The target is a Pvc16 N-terminal domain-containing protein from Cytophagales, and the sequence used here may be just one domain of it. Its site spans two helical stretches and the neighbouring strands and loops, offering a mix of hydrophobic side chains, polar groups and exposed backbone.

Target sequence: MIYSVLNIIGERLNFYLKNRFALGEDKVILSNIVNQDGSLAITESDKVVITLVNIQEETITSRLNSTVNMARPINLNIYVMCSAYFTDKNYPEALKFLSATLSFFQANCVFTHSNTPDLNRNIEKLTFEIVNQDLQNQSHLWGTLGGKYLPSILYKVRMVTVQEGNFEDDYTRVSGFSSII

The starting binder, a helical minibinder of 92 residues: SELSPEDLEDIEIYKEAMRRQAGNSPFLNALVDNLEDIVKDPPTEEEWEEFLKQQGMSAADFEALQQSGDEAALVEFLKKEKAFLEKKRAAQ

The two are predicted to dock like this:
């Protein structure tokens, strides 16, 4: 499910960037920034890189949804970094694509099945917001690139799962029990 | 510099996003303040390596500084790098 979320984020962003700039090749890749040994993991230059940073389960207002017969929805906060790895001092190009990335998520801050047909059927929606970056993460990326800044945006992607109580809509259960409560 | 009006607009859009991400971090806000200069004339690999050598730092020493969380040291390091580049480039 998480991989499918990262993939659909990358696909939608890639489609937008390719159309906006009339690109002949894919512009978005999924990758870590660094390997476990600290070496650079990015193998392609001049790309917007999507990196999974962290995943957290969200305890939401589930007290408002507490009923005996309903599965509680599980929301995940998926922390995704969009970075622009462009070599040869091409910061204007990198910032062009990150500016476009910001515009895309500002205009498409909610992914639903209506605007994202390939969204996993178990996901009701994805929501996007910019969050504070960790100083150590940013300074580490700066050093790994030889003191060059790696332009990046950190998004909190809130994943809302579909609530499926769905055998309860099938009256194969005792009818009097289902209608009581 | 040869930055187009569109490049300057992209820089400003990204700087605004960076300010939101930086919060109150003195180091991250200093990077934002220097972003236009970094875009116009970024350090070369040779300039970066020479700067580290001048500071008496290995790559491992710099990595330790980064992981320290010492914002004052990181801000000072950024200021020294900027001064180094200005001096080196003015001598040409």
């Amino acid at each position: 499910m998480i991989y499918s979320v990262l993939n659909i984020i990358g696909e939608r962003l890639n489609f937008y960037l390719k159309n906006r700039f009339a690109l002949g090749e894919d512009k978005v890749i999924l990758s870590n920034i660094v390997n476990q040994d600290g070496s650079l993991a990015i193998t392609e230059s001049d790309k917007v890189v999507i990196t999974l940073v962290n995943i957290q389960e969200e305890t939401i207002t589930s007290r408002l949804n507490s009923t005996v017969n309903m599965a509680r929805p599980i929301n995940l906060n998926i922390y995704v970094m969009c970075s622009a790895y462009f070599t040869d001092k091409n910061y204007p190009e990198a910032l062009k694509f990150l500016s476009a990335t910001l515009s895309f998520f500002q205009a498409n801050c909610v992914f639903t099945h209506s605007n994202t047909p390939d969204l996993n059927r178990n996901i009701e929606k994805l929501t996007f917001e910019i969050v504070n970056q960790d100083l150590q993460n940013q300074s580490h990326l700066w050093g790994t690139l030889g003191g060059k800044y790696l332009p990046s945006i950190l998004y909190k992607v809130r994943m809302v799962t579909v609530q499926e109580g769905n055998f309860e809509d099938d009256y194969t259960r005792v009818s009097g029990f289902s209608s009581i409560i | 510099s040869e930055l187009s009006p569109e490049d300057l607009e992209d820089i400003e859009i990204y700087k605004e996003a960076m300010r939101r991400q930086a919060g109150n971090s003195p180091f991250l806000n200093a990077l934002v303040d220097n972003l236009e200069d970094i875009v116009k004339d970024p350090p070369t690999e040779e300039e970066w390596e020479e700067f580290l050598k001048q500071q008496g730092m290995s790559a491992a020493d710099f990595e330790a500084l980064q992981q320290s969380g010492d914002e004052a040291a990181l801000v000072e390091f950024l200021k020294k790098e900027k001064a180094f580049l200005e001096k080196k480039r003015a001598a040409q």

All structures and binding effects below are predictions, and none has been measured in an experiment. Each step mutates the current lead, initially the starting binder, and is compared with it. Mutated residues always belong to the binder, and the residues they touch belong to the target.

Step 1. What does p.Tyr14Leu/p.Glu63Tyr do? Tyr14, in helix 1, packs against Leu95, Leu98, Pro151 and Ser152 and hydrogen-bonds to Tyr149 and the Ser152 backbone. Glu63, in helix 4, has no steady contact.

Result: Computed binding is about level, so the lead stays. The binder shifts, with Leu14 against Leu98, Ser99, Leu102 and Ile153, and Tyr63 against Val34 and Gly38. New hydrophobic packing may offset the lost hydrogen bonds.

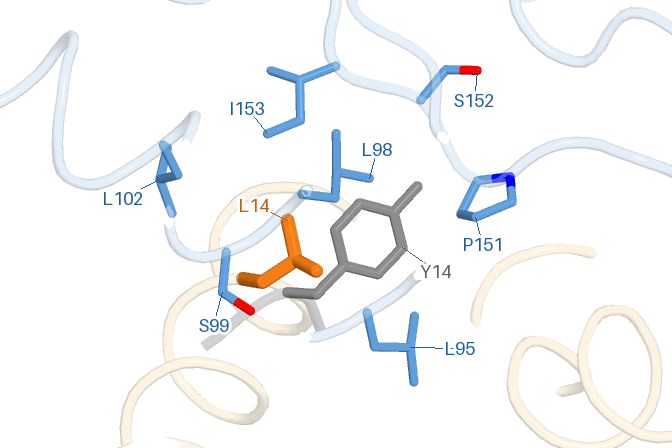
p.Tyr14Leu near target Leu95, Leu98, Leu102 and Ile153, with the old side chain gray, the new one orange and target residues blue. Dashes in these pictures mark polar contacts in a single prediction; the description keeps to bonds found in a majority of the models.

Step 2. How does p.Asp10Ser fare? Asp10, in helix 1, rests against Lys96 and hydrogen-bonds to Ser99.

Result: Computed binding hardly moves, and the mutation is not kept. Ser10 only grazes Leu95, Lys96 and Ser99, suggesting that the aspartate's charge and hydrogen bond are dispensable.

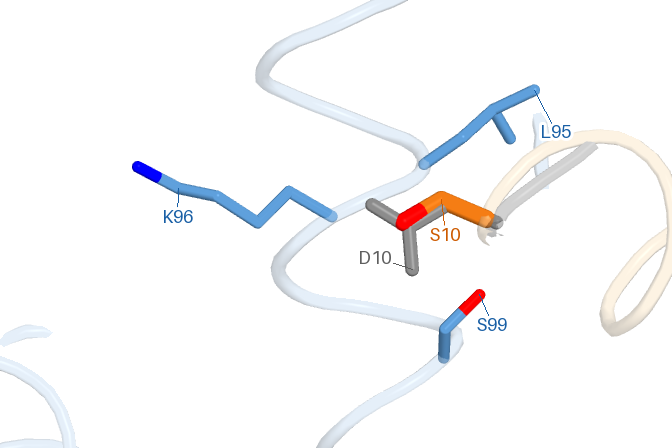
p.Asp10Ser with target Leu95, Lys96 and Ser99.

Step 3. What follows from p.Tyr14Gln? It replaces the ring lying against Leu95, Leu98 and Pro151 with a flexible amide.

Result: Computed binding goes down sharply, and no reliable complex is predicted. Glutamine can form hydrogen bonds but probably covers this hydrophobic patch poorly, whereas leucine can still pack there.

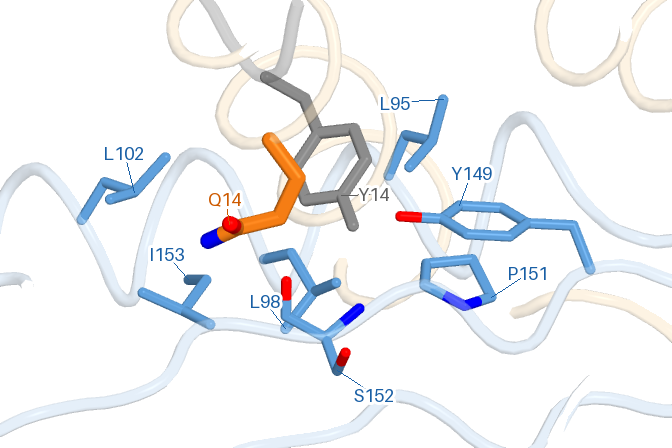
p.Tyr14Gln overlaid on the lead's pose, near target Leu95, Leu98, Tyr149 and Pro151.

Step 4. What about p.Gln67Arg/p.Leu74Phe? Gln67, in helix 4, brushes Gln136 and His140, while Leu74, in helix 5, packs against Leu135.

Result: Down goes computed binding, by a wide margin, and the binder's placement becomes uncertain. Either the added charge or the bulkier ring could be responsible.

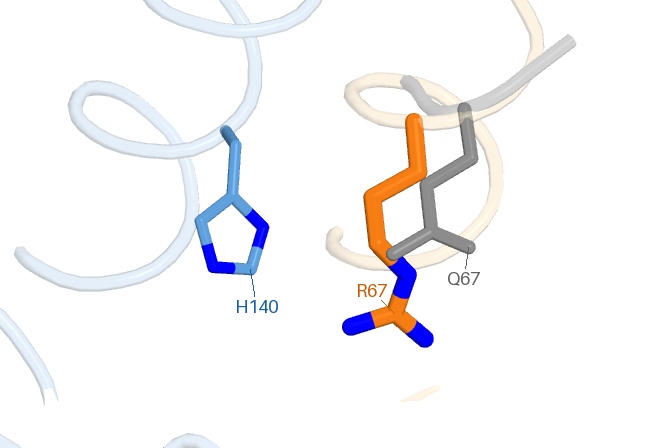
p.Gln67Arg overlaid on the lead's pose, beside target His140.

Step 5. What is the effect of p.Gln66Met? Gln66, in helix 4, hydrogen-bonds to Ser139 through both its backbone and its side chain.

Result: Computed binding goes up, and this becomes the current lead. Met66 keeps the backbone hydrogen bond and packs against Ser139, Trp142 and Gly143, while the binder's Phe62 gains Gly146 and Gly147. A flexible nonpolar chain probably suits the tryptophan and the flat glycine surface better than an amide does.

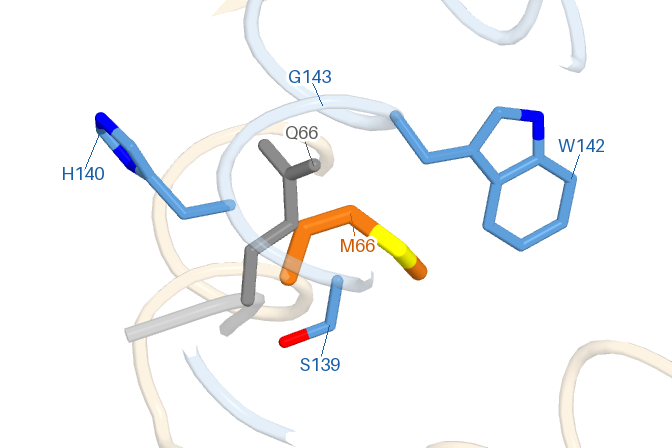
p.Gln66Met with target Ser139, His140, Trp142 and Gly143.

Step 6. How does p.Tyr14Leu/p.Met66Thr compare? Tyr14 packs on the Leu95 and Leu98 patch and hydrogen-bonds to Tyr149 and Ser152, and Met66 covers Ser139, Trp142 and Gly143.

Result: The pair is dropped because computed binding goes down. Leu14 reaches Leu102 and Ile153 but lacks the tyrosine's hydrogen bonds, and the binder's Asp10 leaves Lys96 and Ser99. Thr66 keeps methionine's partners, though perhaps less snugly. Either mutation may contribute.

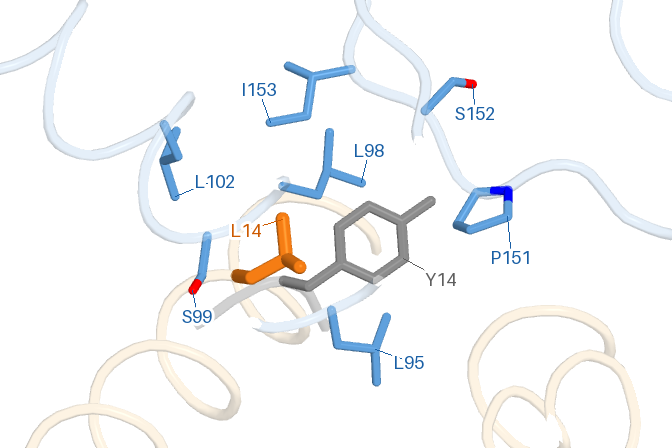
p.Tyr14Leu with target Leu95, Leu98, Leu102 and Ile153.

Step 7. What happens with p.Tyr14Arg/p.Glu71Gly? Tyr14 lies against Leu95 and Leu98, and Glu71, in helix 5, touches Leu135.

Result: There is a steep fall in computed binding, with no dependable pose. A charge among leucines is likely costly, and glycine may also loosen helix 5.

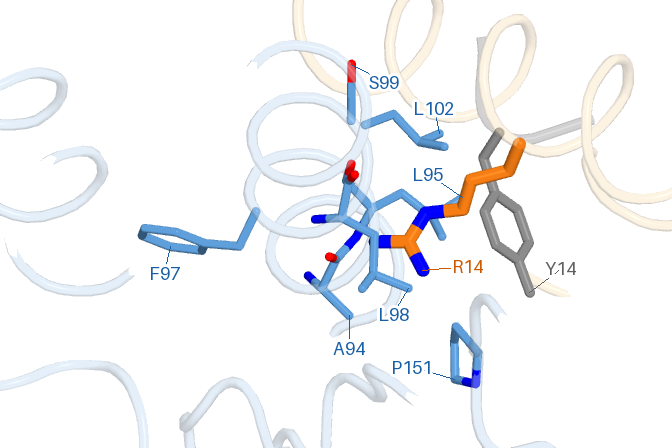
p.Tyr14Arg overlaid on the lead's pose, near target Leu95, Leu98 and Leu102.

Step 8. Where does p.Asp7Trp/p.Glu45Gln leave the design? Asp7, near the binder's N-terminus, just reaches Pro92. Glu45, in helix 3, forms a salt bridge with Lys148.

Result: Computed binding goes down. Trp7 packs against Pro92, but Gln45 only skims Lys89, and the binder's Ile38 and Val39 lose Tyr91 and Pro92 respectively. The new ring may not repay the lost salt bridge and packing.

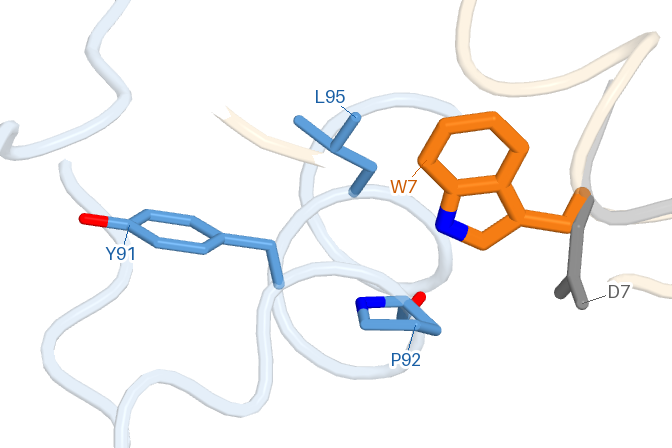
p.Asp7Trp with target Tyr91, Pro92 and Leu95.

Step 9. What does p.Leu28Gln/p.Glu81Leu bring? Leu28, in helix 2, sits against Gln133 and Gln138, and Glu81, in helix 5, has only a glancing contact with Trp142.

Result: Computed binding goes far down, leaving no trustworthy pose. Losing a nonpolar side chain at position 28 is a plausible cause, but the two mutations cannot be separated.

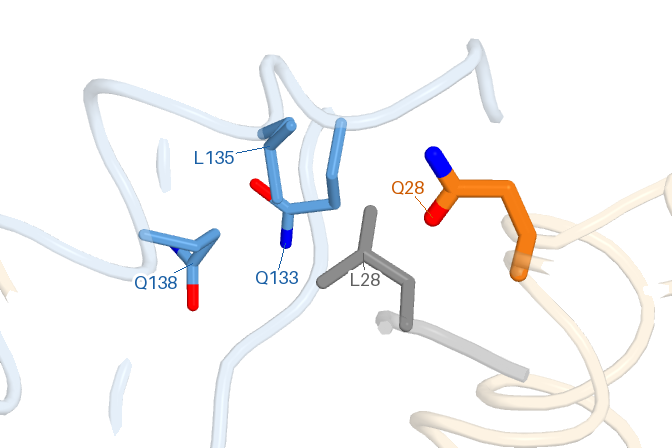
p.Leu28Gln overlaid on the lead's pose, near target Gln133, Leu135 and Gln138.

Step 10. How does p.Phe27Met play out? Phe27, in helix 2, packs against Leu135, Ser139 and Trp142.

Result: This mutation alone sends computed binding sharply down, and the complex is no longer predicted with confidence. Hydrophobicity seems insufficient here, and the ring's flat, rigid shape probably matters.

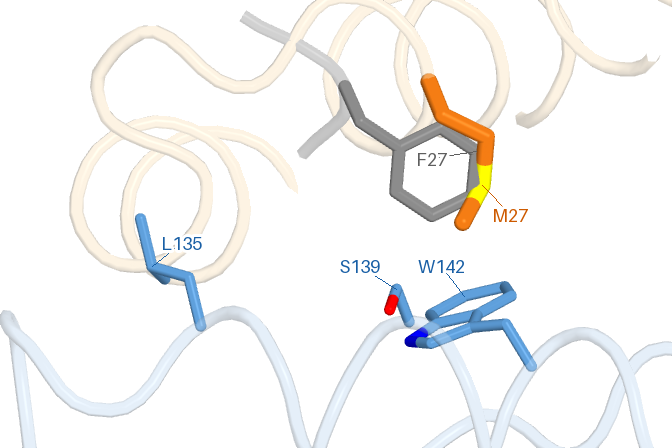
p.Phe27Met with target Leu135, Ser139 and Trp142.

Step 11. What comes of p.Ile13Val/p.Leu74Ile? Ile13, in helix 1, touches Ser99, and Leu74 now touches Ser139.

Result: Computed binding goes down heavily, and no convincing pose emerges. The contacts do not explain so large an effect from such conservative changes.

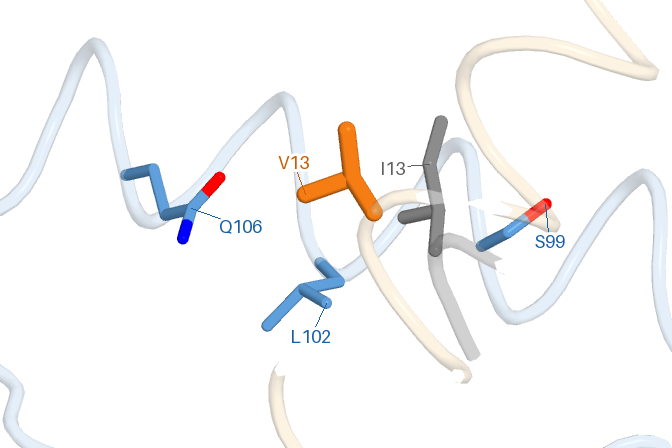
p.Ile13Val with target Ser99, Leu102 and Gln106.

Step 12. What does p.Leu31Ile/p.Trp48Phe change? Leu31, in helix 2, packs against Tyr149. Trp48, in helix 3, lies over Gly146 and Gly147 and hydrogen-bonds to the Gly146 backbone.

Result: Up goes computed binding, and both mutations join the current lead. Ile31 touches Trp142 as well as Tyr149, and Phe48 still covers the glycines without the hydrogen bond. A closer nonpolar fit is plausible, though neither mutation can be credited alone.

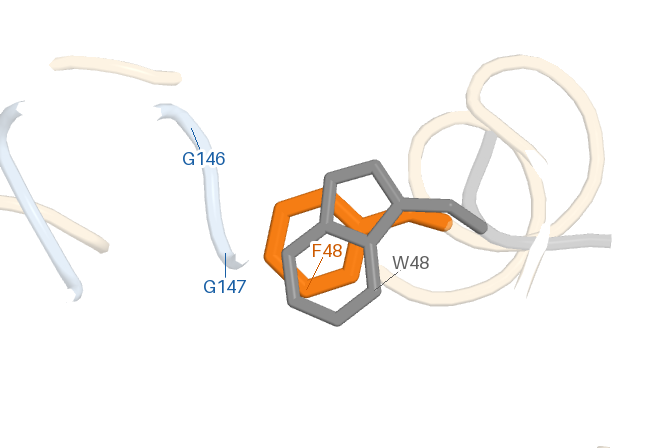
p.Trp48Phe with target Gly146 and Gly147.

Step 13. What about p.Tyr14Gln/p.Glu71Asp? Tyr14 now packs against Leu95, Leu98, Tyr149 and Pro151, with its hydrogen bonds intact, and Glu71 still touches Leu135.

Result: Computed binding goes down steeply, with no reliable placement. Gln14 does the same by itself in step 3, so little can be concluded about Asp71.

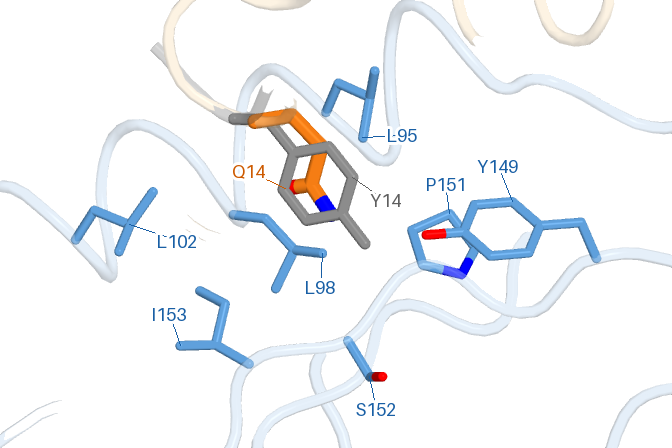
p.Tyr14Gln overlaid on the lead's pose, near target Leu95, Leu98, Tyr149 and Pro151.

Step 14. How does p.Ala17Tyr/p.Phe27Tyr fare? Ala17, in helix 1, touches Leu102, and Phe27 rests on Leu135 and Ser139.

Result: The drop in computed binding is large. Tyr17 packs against Leu102, Ile130 and Ile153 and hydrogen-bonds to the Leu154 backbone, while Tyr27 bonds to the Gly143 backbone but leaves Leu135. The binder's Gln21 loses Ile130 and its backbone pairing with Gln133. The new contacts may be displacing more valuable ones.

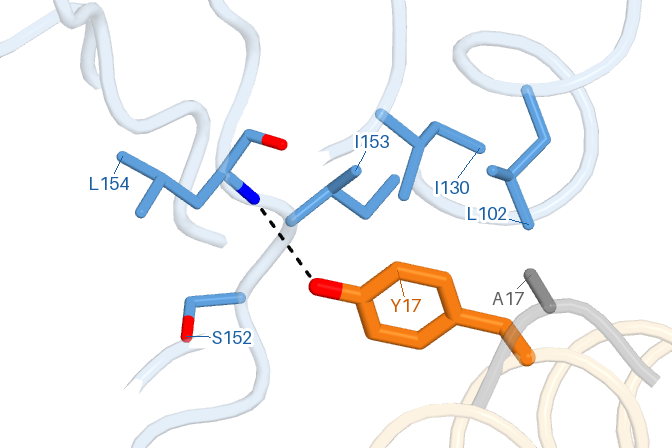
p.Ala17Tyr with target Leu102, Ile130, Ile153 and Leu154.

Step 15. What is the effect of p.Leu35Asn? Leu35, in helix 2, lightly touches Leu95 and Tyr149.

Result: Computed binding goes far down, and the pose becomes uncertain. Such light contacts do not account for this. Asparagine, which is polar and a poor helix former, may unsettle the binder's own structure.

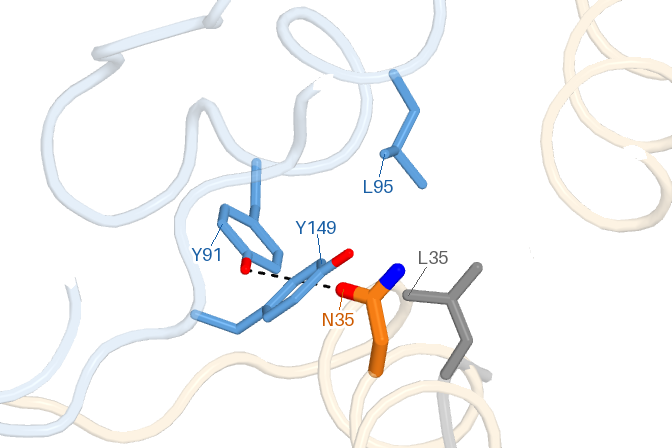
p.Leu35Asn with target Tyr91, Leu95 and Tyr149.

Step 16. What follows from p.Tyr14His/p.Ala17Gly? Tyr14 spans Leu95, Leu98, Tyr149 and Pro151, and Ala17 meets Leu102 one turn along the helix.

Result: No credible pose remains as computed binding goes down sharply. A smaller, more polar ring and a missing methyl group probably cover the leucines less well, and glycine may weaken the helix.

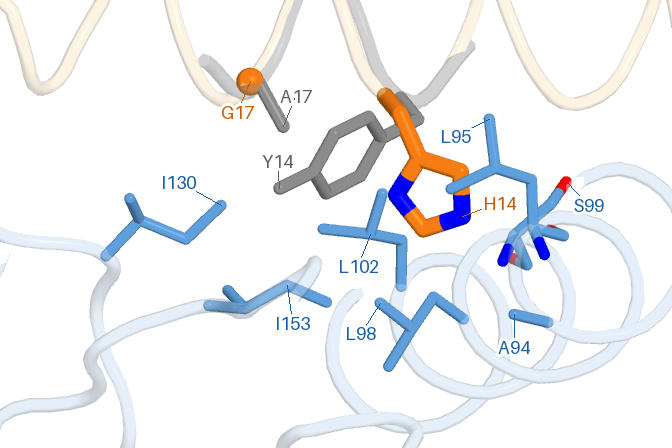
p.Tyr14His/p.Ala17Gly overlaid on the lead's pose, near target Leu95, Leu98 and Leu102.

Step 17. What does p.Asp10Asn/p.Leu74Met do? Asp10 contacts Lys96 and hydrogen-bonds to Ser99, and Leu74 packs against Ser139.

Result: Computed binding goes up, making this the current lead. Asn10 keeps the aspartate's contacts and adds Leu95, and Met74 stays on Ser139. A neutral amide may sit more comfortably beside leucine, or methionine may fit more easily, but neither is tested alone.

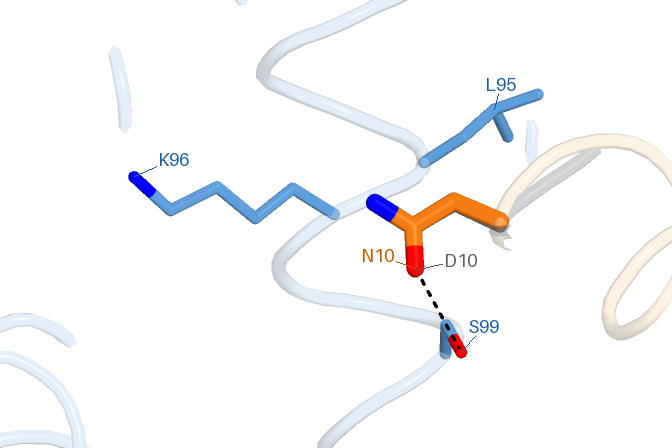
p.Asp10Asn with target Leu95, Lys96 and Ser99.

The best design is this lead, which carries p.Asp10Asn/p.Leu31Ile/p.Trp48Phe/p.Gln66Met/p.Leu74Met. Its computed binding is far above that of the start, and its interface is predicted with confidence.

Final sequence: SELSPEDLENIEIYKEAMRRQAGNSPFLNAIVDNLEDIVKDPPTEEEFEEFLKQQGMSAADFEALMQSGDEAAMVEFLKKEKAFLEKKRAAQ

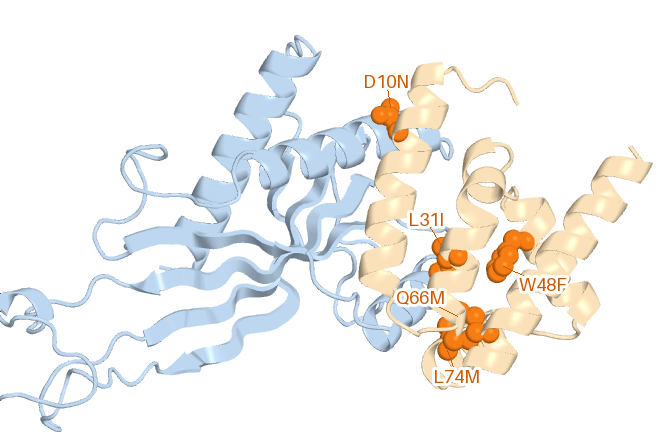
The final complex, with the target pale blue, the binder pale orange and side chains that differ from the start as orange spheres.

For this target, the predictions favor nonpolar cover over two patches. At the target's Leu95, Leu98 and Tyr149, they favor binder Tyr14, which combines packing with hydrogen bonds, alongside a small Ala17 and a neutral Asn10. Around the target's Leu135, Trp142 and nearby glycines, they favor binder Phe27 and Met66, the positions best supported by single mutations, accompanied by Leu28, Ile31, Phe48, Phe62 and Met74. Binder Gln21 pairing with the Gln133 backbone and binder Glu45 bridging to Lys148 also appear worth keeping.

The predictions disfavor glutamine at binder position 14, methionine at 27 and asparagine at 35. With less certainty, because the mutations come in pairs, they also argue against arginine or histidine at 14, glycine in the contacting helices, and added bulk that displaces existing contacts.